# Fitting a helical minibinder to a polar site on a DUF1572 protein

Charged and polar side chains are comfortable in water, so a binder that covers them has to replace the interactions they give up. That is the problem posed by this site on a bacterial DUF1572 family protein, where a loop rich in acids and arginines lies beside helices bearing histidines and a few nonpolar groups.

Target sequence: MVDVAEQLRSECVRRLKESEDRIVKCLGLLSEEQVWRRANAHVVSVGNLVLHLCGNVGQWITSTLGNVPDQRTRDAEFEEQGPLATAELSDRLSRVLISAREVIMQLPPEGFARKWKVQGFEESGTAILLHVVEHMSYHTGQITLHTKLLLDIDTGYYAAKDLNAKG

Starting minibinder, 88 residues: SSGKTSAQLFAEAKAVRKQILRLQQQIRDAEMNGDSDEVIQRLERELAAAEAEQERVLGEMTPADRQETLEFIARGKATSEMAKDLGP

Folding the sequences together gives this model.
Amino acid sequence: MVDVAEQLRSECVRRLKESEDRIVKCLGLLSEEQVWRRANAHVVSVGNLVLHLCGNVGQWITSTLGNVPDQRTRDAEFEEQGPLATAELSDRLSRVLISAREVIMQLPPEGFARKWKVQGFEESGTAILLHVVEHMSYHTGQITLHTKLLLDIDTGYYAAKDLNAKG
Amino acid sequence: SSGKTSAQLFAEAKAVRKQILRLQQQIRDAEMNGDSDEVIQRLERELAAAEAEQERVLGEMTPADRQETLEFIARGKATSEMAKDLGP
């Protein structure tokens, strides 16, 4: 019999890695100036979104589920305007996701149903995992769209796959 | 000393701004957690010291650099306020 908790752990890790790979690909295509560029006063930069994801994952997974002191300052993620090297952004994202994956893989079965307090919310461990995966994907979509608008390119995420297939 | 470059002073102002944000959040957290008056007062003294350091750094800048730094900080604050709709 397949353990549902183990399936959830592995699927969360897989989806987070997929989002990381896509973000890193976009960062590799953009110049540092483009990473910090804002299209208008109501849009944050790609750099802001990457820092925001680092803050969210660190707070919701590592601090909450991993019981590490929460030292997130969300406002600083958006006050940042660069210069800050693209490689440093990629490195911060990699480090936070390595830590998060370790916490996810070690979450005991009772941690999924248990209620946790994070960022003023009360959420089950399952809700926390789904939120972080969804939130990563949501902003990966924004980063991808921004990259395509700036560069007029195909990101190639599914280049080797027939997406019209039936089975 | 008069040996700091414009770039060094700007980097210092950015670092102090981050410290101020962190201390402001620590005070809000301490209030929410019901921490003692002594803990909150210590954090308030640290915040006041960080604010004084920011004033010192800005005071070492030329008037033009100070104005640019203040505008830079204001832009960051506006971005952070606007970004609330990006969620947790």

The binder meets the site with helix 1, helix 3 and a short tail. Each mutant is built on the working design, the best sequence up to that point, and every mutation is in the binder. All structures here, like all gains, losses and ties, are computed rather than measured.

## Along the target's acidic loop

The first mutant is K18E/K77R. In helix 1, K18 forms a salt bridge with target E80, while K77 in helix 3 only grazes target E79. Predicted binding is unchanged. E18 now puts a negative charge near target E80, but R77 rests against target E79, and binder K14 and S80 gain hydrogen bonds to the target backbone. These effects may offset one another. Ties are not kept, so the starting sequence remains the working design.

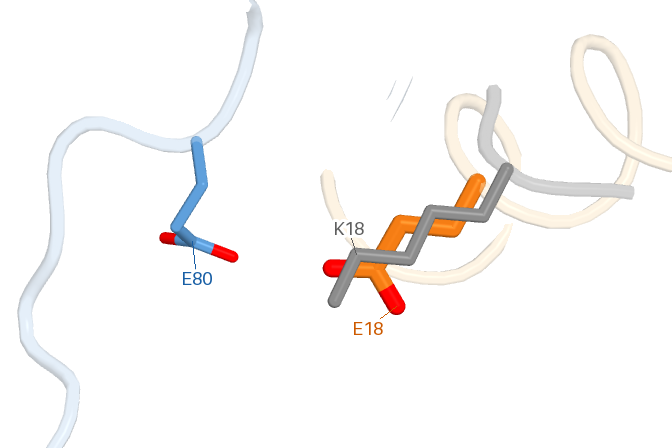
K18E beside target E80, with the old side chain in gray, the new one in orange and target residues in blue. Throughout, dashed lines are the polar contacts of just the one model drawn; the discussion ignores those that don't recur across predictions.

F72P/R75H changes two helix 3 residues that hold target Q81: F72 lies against it and hydrogen-bonds through the backbone, and R75 also hydrogen-bonds to it. Predicted affinity falls sharply, and the binder cannot be placed reliably. Proline lacks the amide hydrogen a helix needs, making it the likelier culprit, though the mutations are not separated.

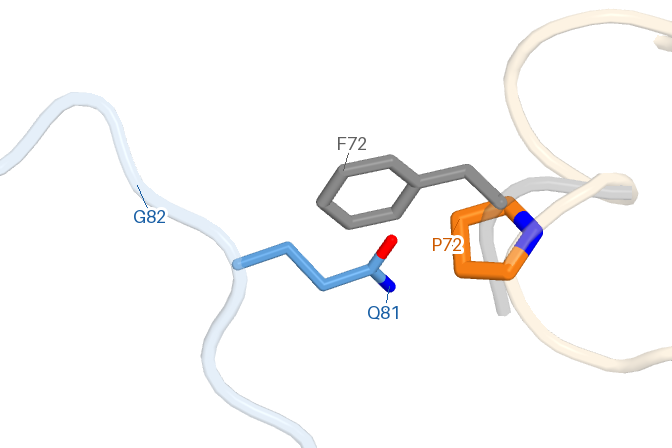
F72P laid onto the earlier design's pose, near target Q81 and G82.

T79I replaces a helix 3 threonine that hydrogen-bonds to target R38 and touches both it and target F78. Predicted binding stays about level. Isoleucine gives up the hydrogen bond but keeps both neighbors and reaches target Q81, so extra packing may cover the loss.

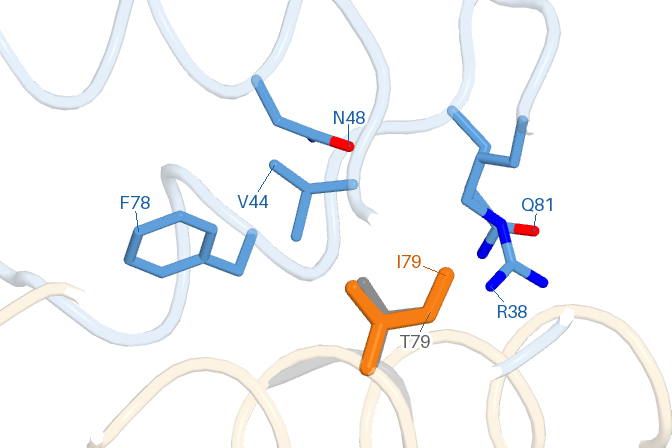
T79I among target R38, F78 and Q81.

In F72H/K77R, the ring against target Q81 becomes histidine, and the lysine brushing target E79 becomes arginine. Predicted affinity holds steady. H72 keeps the old contacts and adds a hydrogen bond to target Q81, while R77 stays peripheral. The new bond may be worth little more than one to water.

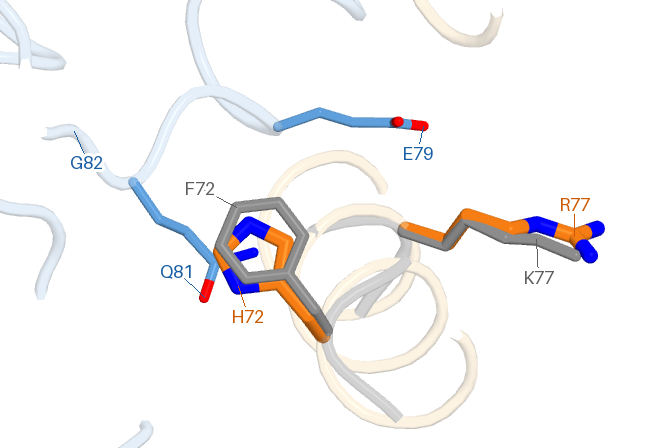
F72H and K77R with target E79, Q81 and G82.

R75E reverses the charge of the arginine that hydrogen-bonds to target Q81. The complex is predicted to be about as stable as before. E75 still touches that glutamine and forms a salt bridge with target R38, apparently an even trade.

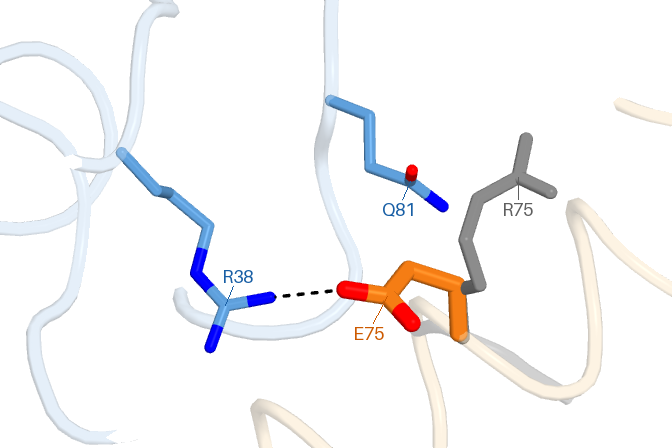
R75E with target R38 and Q81.

T79D puts an acid in place of the threonine lying against target R38 and F78. This mutation is predicted to destabilize the complex. D79 makes a salt bridge with the arginine but leaves the phenylalanine, and binder K14 loses its hydrogen bond to target G82. Since threonine and isoleucine both reach the ring, packing seems to matter more here than charge pairing.

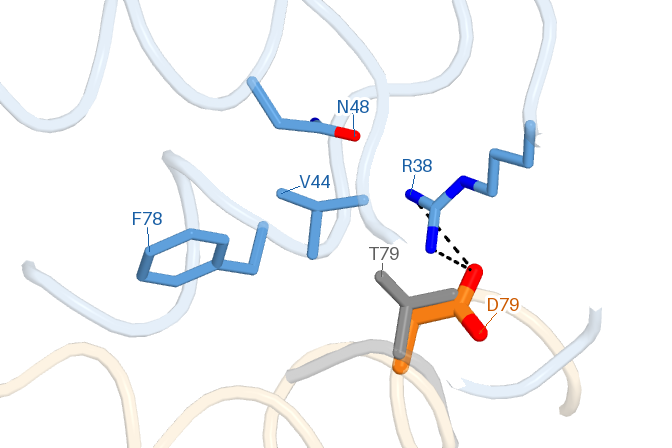
T79D near target R38, V44, N48 and F78.

## The loop and the neighboring histidines

L21F/L86I alters two leucines. L21, in helix 1, touches target D75, A76 and E79. L86, at the end of helix 3, nestles against target V44, F78 and H139, with a backbone hydrogen bond to the last. Predicted binding is reduced. F21 loses target E79, I86 exchanges target H139 for H52, and binder R75 drops its bond to target Q81. Either new shape could be the poorer fit.

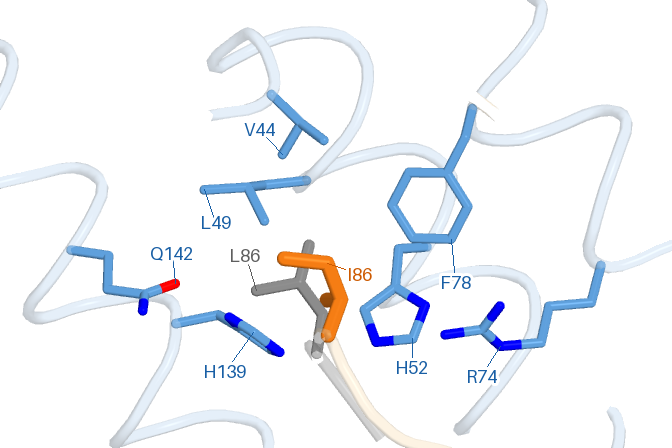
L86I amid target V44, H52, F78 and H139.

L21R/F72L again replaces the leucine over target D75, A76 and E79, together with the ring against target Q81. The result is a large fall in predicted affinity. R21 forms salt bridges with both acids but loses the alanine, and L72 retains only its backbone hydrogen bond. Lost packing at either position, or the cost of stripping water from charges, may outweigh the new bridges.

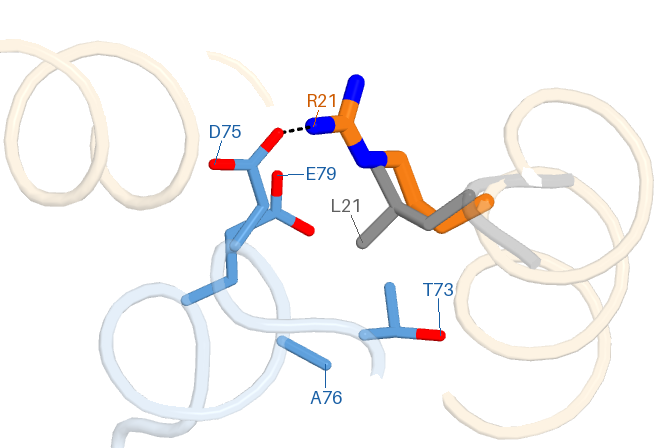
L21R with target T73, D75, A76 and E79.

R75L/G87W changes the arginine bonded to target Q81 and a tail glycine that makes a backbone hydrogen bond to target R74. Predicted affinity falls. W87 spreads across target H131, E134, H135 and Y138 and adds a backbone bond to target H52. However, L75 touches the glutamine without bonding, and binder L86 no longer packs against target H139. The added surface apparently fails to repay these losses.

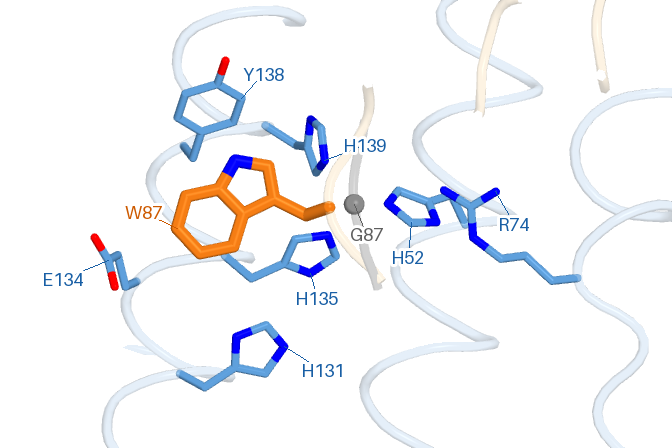
G87W with target H52, R74, H131, E134, H135 and Y138.

G76Y adds a large ring to helix 3, where glycine lightly skims target F78, E79 and Q81. It is predicted to destabilize the complex severely, and no dependable arrangement of the two proteins emerges. Glycine probably lets the helix approach the loop more closely than tyrosine can.

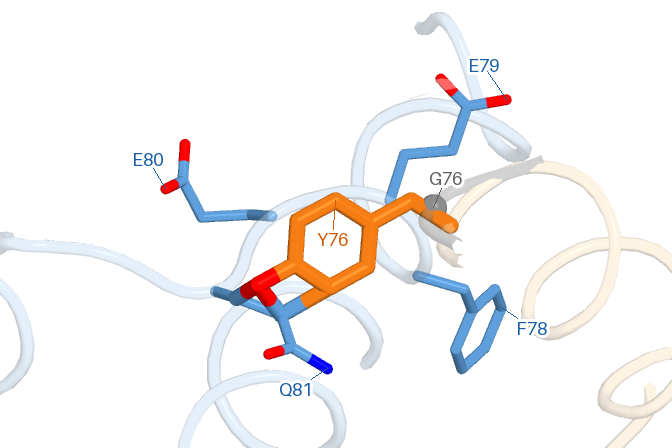
G76Y with target F78, E79, E80 and Q81.

G76S/S80E puts a smaller side chain at that same glycine and replaces a serine hydrogen-bonded to target D75. Predicted binding is greatly reduced, again without a trustworthy placement. S76 may crowd the loop, or the new glutamate may repel target D75, or both.

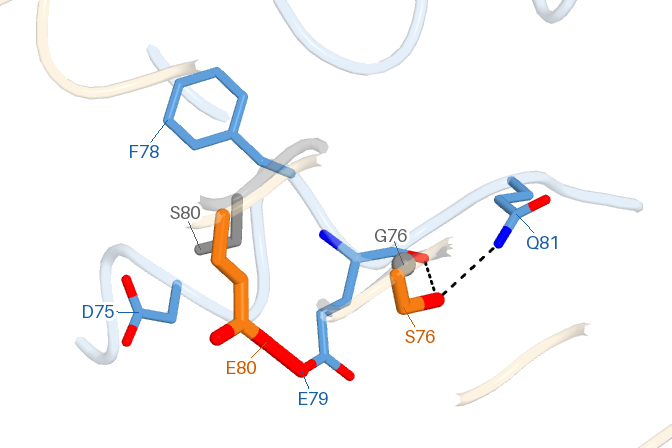
G76S and S80E near target D75, F78, E79 and Q81.

L86E introduces a charge where leucine meets target V44, F78 and H139. Predicted affinity rises, and this mutant becomes the working design. E86 keeps all those neighbors, hydrogen-bonds to target Q142, and has backbone bonds to target H52 and H135 as well as H139. Elsewhere, binder S80 reaches target F78, while binder K14 loses its salt bridge. Glutamate seems to suit this mixed pocket because its carbon stem can pack like leucine while its tip finds a polar partner.

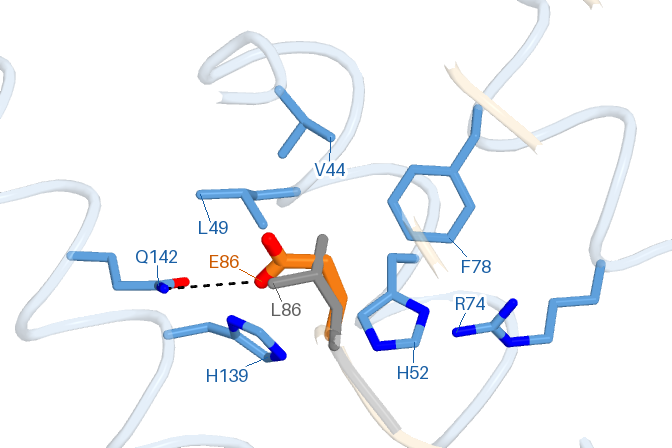
L86E amid target V44, H52, F78, H139 and Q142.

## Where helices 1 and 3 share the loop

L23V/F72R pairs a helix 1 position that has no lasting target contact with the ring against target Q81. Predicted binding is essentially unchanged. V23 stays off the interface, while R72 keeps the backbone bond and swaps packing for a hydrogen bond to the backbone of target G82. The salt bridge to target E80 passes from binder K18 to K14, so the exchanges plausibly balance.

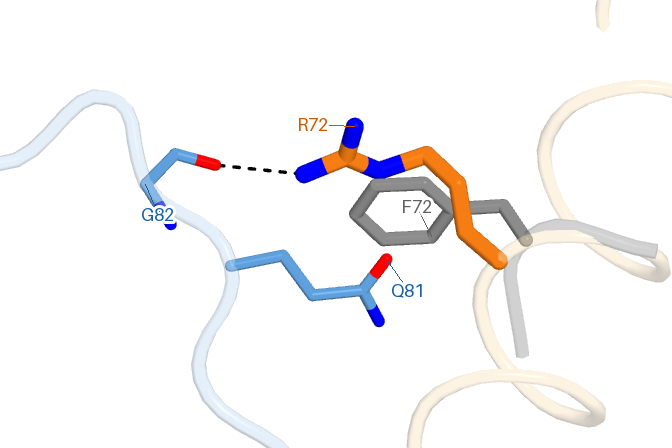
F72R beside target Q81 and G82.

K18F/R22H replaces the lysine paired with target E80 and a helix 1 arginine that just reaches target T73. Together they are predicted to stabilize the complex, and both join L86E in the working design. F18 lies across target A76, E79 and E80, and H22 hydrogen-bonds to target T73. Binder K14 regains its bridge to target E80 and bonds to the backbone of target P83. Even acidic residues offer carbon for a ring to cover, which may help, but neither mutation can be credited alone.

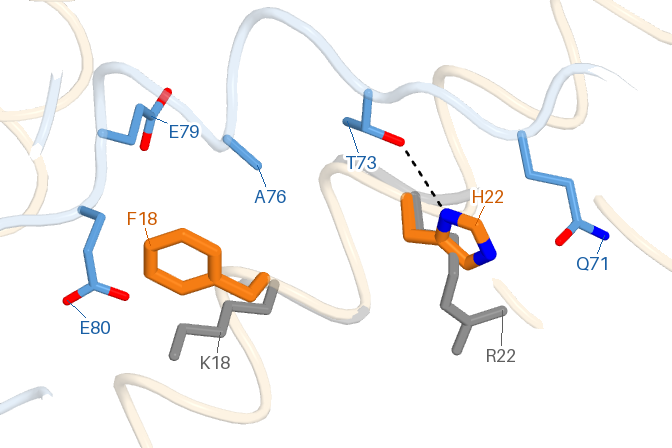
K18F and R22H with target T73, A76, E79 and E80.

R17K/G76S changes the helix 1 arginine that bridges to target E79 and the glycine skimming the loop. Predicted binding is reduced, although K17 preserves the bridge and S76 hydrogen-bonds to target Q81 and the backbone of target E79. The contacts do not explain this. Every mutant that replaces G76 fares worse, hinting at crowding, but the lysine could contribute.

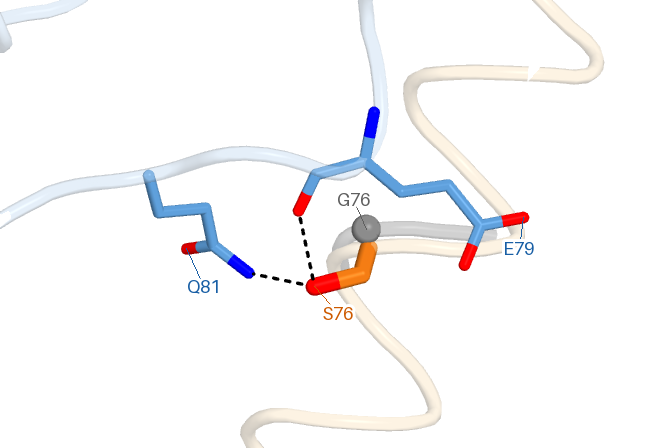
G76S beside target E79 and Q81.

F72R now appears alone, removing the ring that rests on target Q81. Predicted affinity shows no real change. R72 again bonds to the backbone of target G82, while binder K14 loses its own bond there, so one donor may simply replace another.

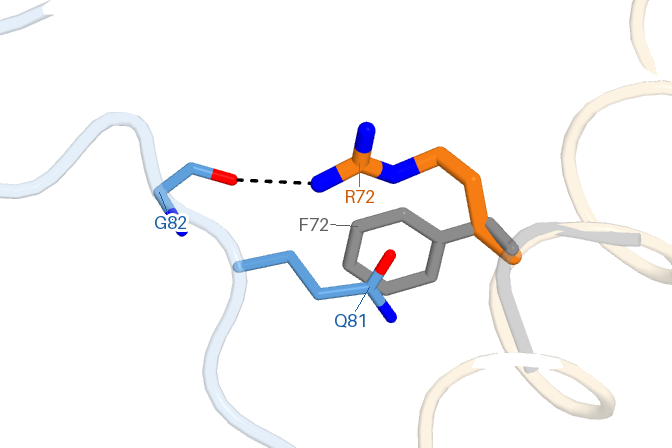
F72R with target Q81 and G82.

K14R swaps the helix 1 lysine that bridges to target E80 and bonds to the backbone of target G82 and P83. It leaves predicted binding unchanged. Arginine reproduces these contacts, suggesting that either base serves, though binder R75 loses its bond to target Q81.

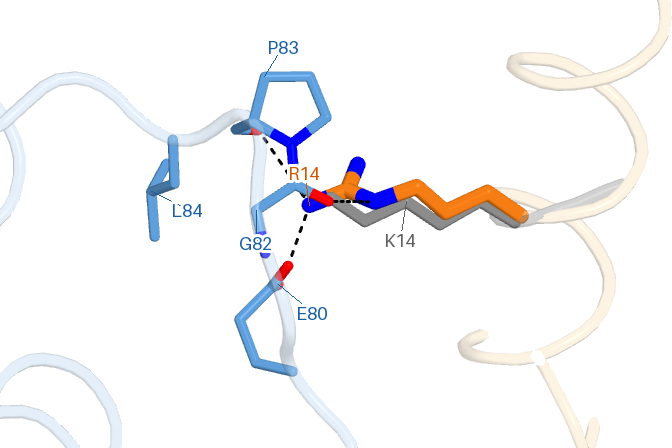
K14R with target E80, G82, P83 and L84.

## The whole interface

The best design overall is K18F/R22H/L86E. Its predicted binding is greatly improved over the start, and its interface is modelled with confidence.

Final sequence: SSGKTSAQLFAEAKAVRFQILHLQQQIRDAEMNGDSDEVIQRLERELAAAEAEQERVLGEMTPADRQETLEFIARGKATSEMAKDEGP

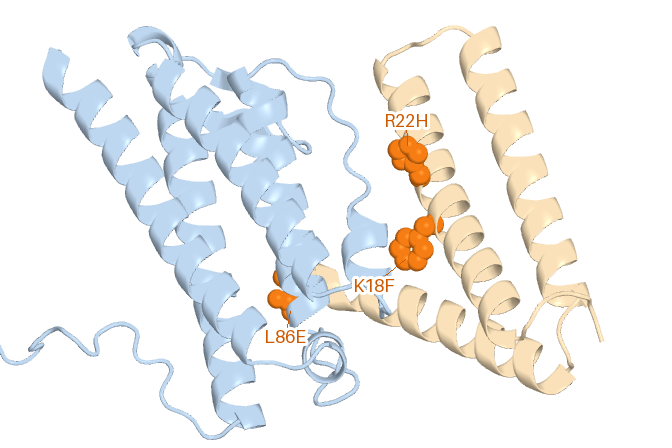
The final complex, with the target in pale blue, the binder in pale orange and side chains that differ from the start as orange spheres.

On binder helix 1, the predictions favor bases at 14 and 17 to meet target E80 and E79, with leucine at 21 covering the loop. They also favor the pairing of an aromatic ring at 18 with a hydrogen-bonding histidine at 22.

On helix 3, they favor glycine at 76, a side chain at 79 that reaches target F78, and glutamate at 86 to combine packing with hydrogen bonding. Binder S80 and the tail keep their original residues and supply further hydrogen bonds. Position 72 accepts phenylalanine, histidine or arginine, and 75 accepts arginine or glutamate.

The predictions argue against bulk at 76 and aspartate at 79. Less certainly, because these come in pairs, they disfavor proline in helix 3, an acid at 80, tryptophan at 87 and replacing L21. Across this site, they favor polar contacts that add to existing packing over salt bridges gained at its expense.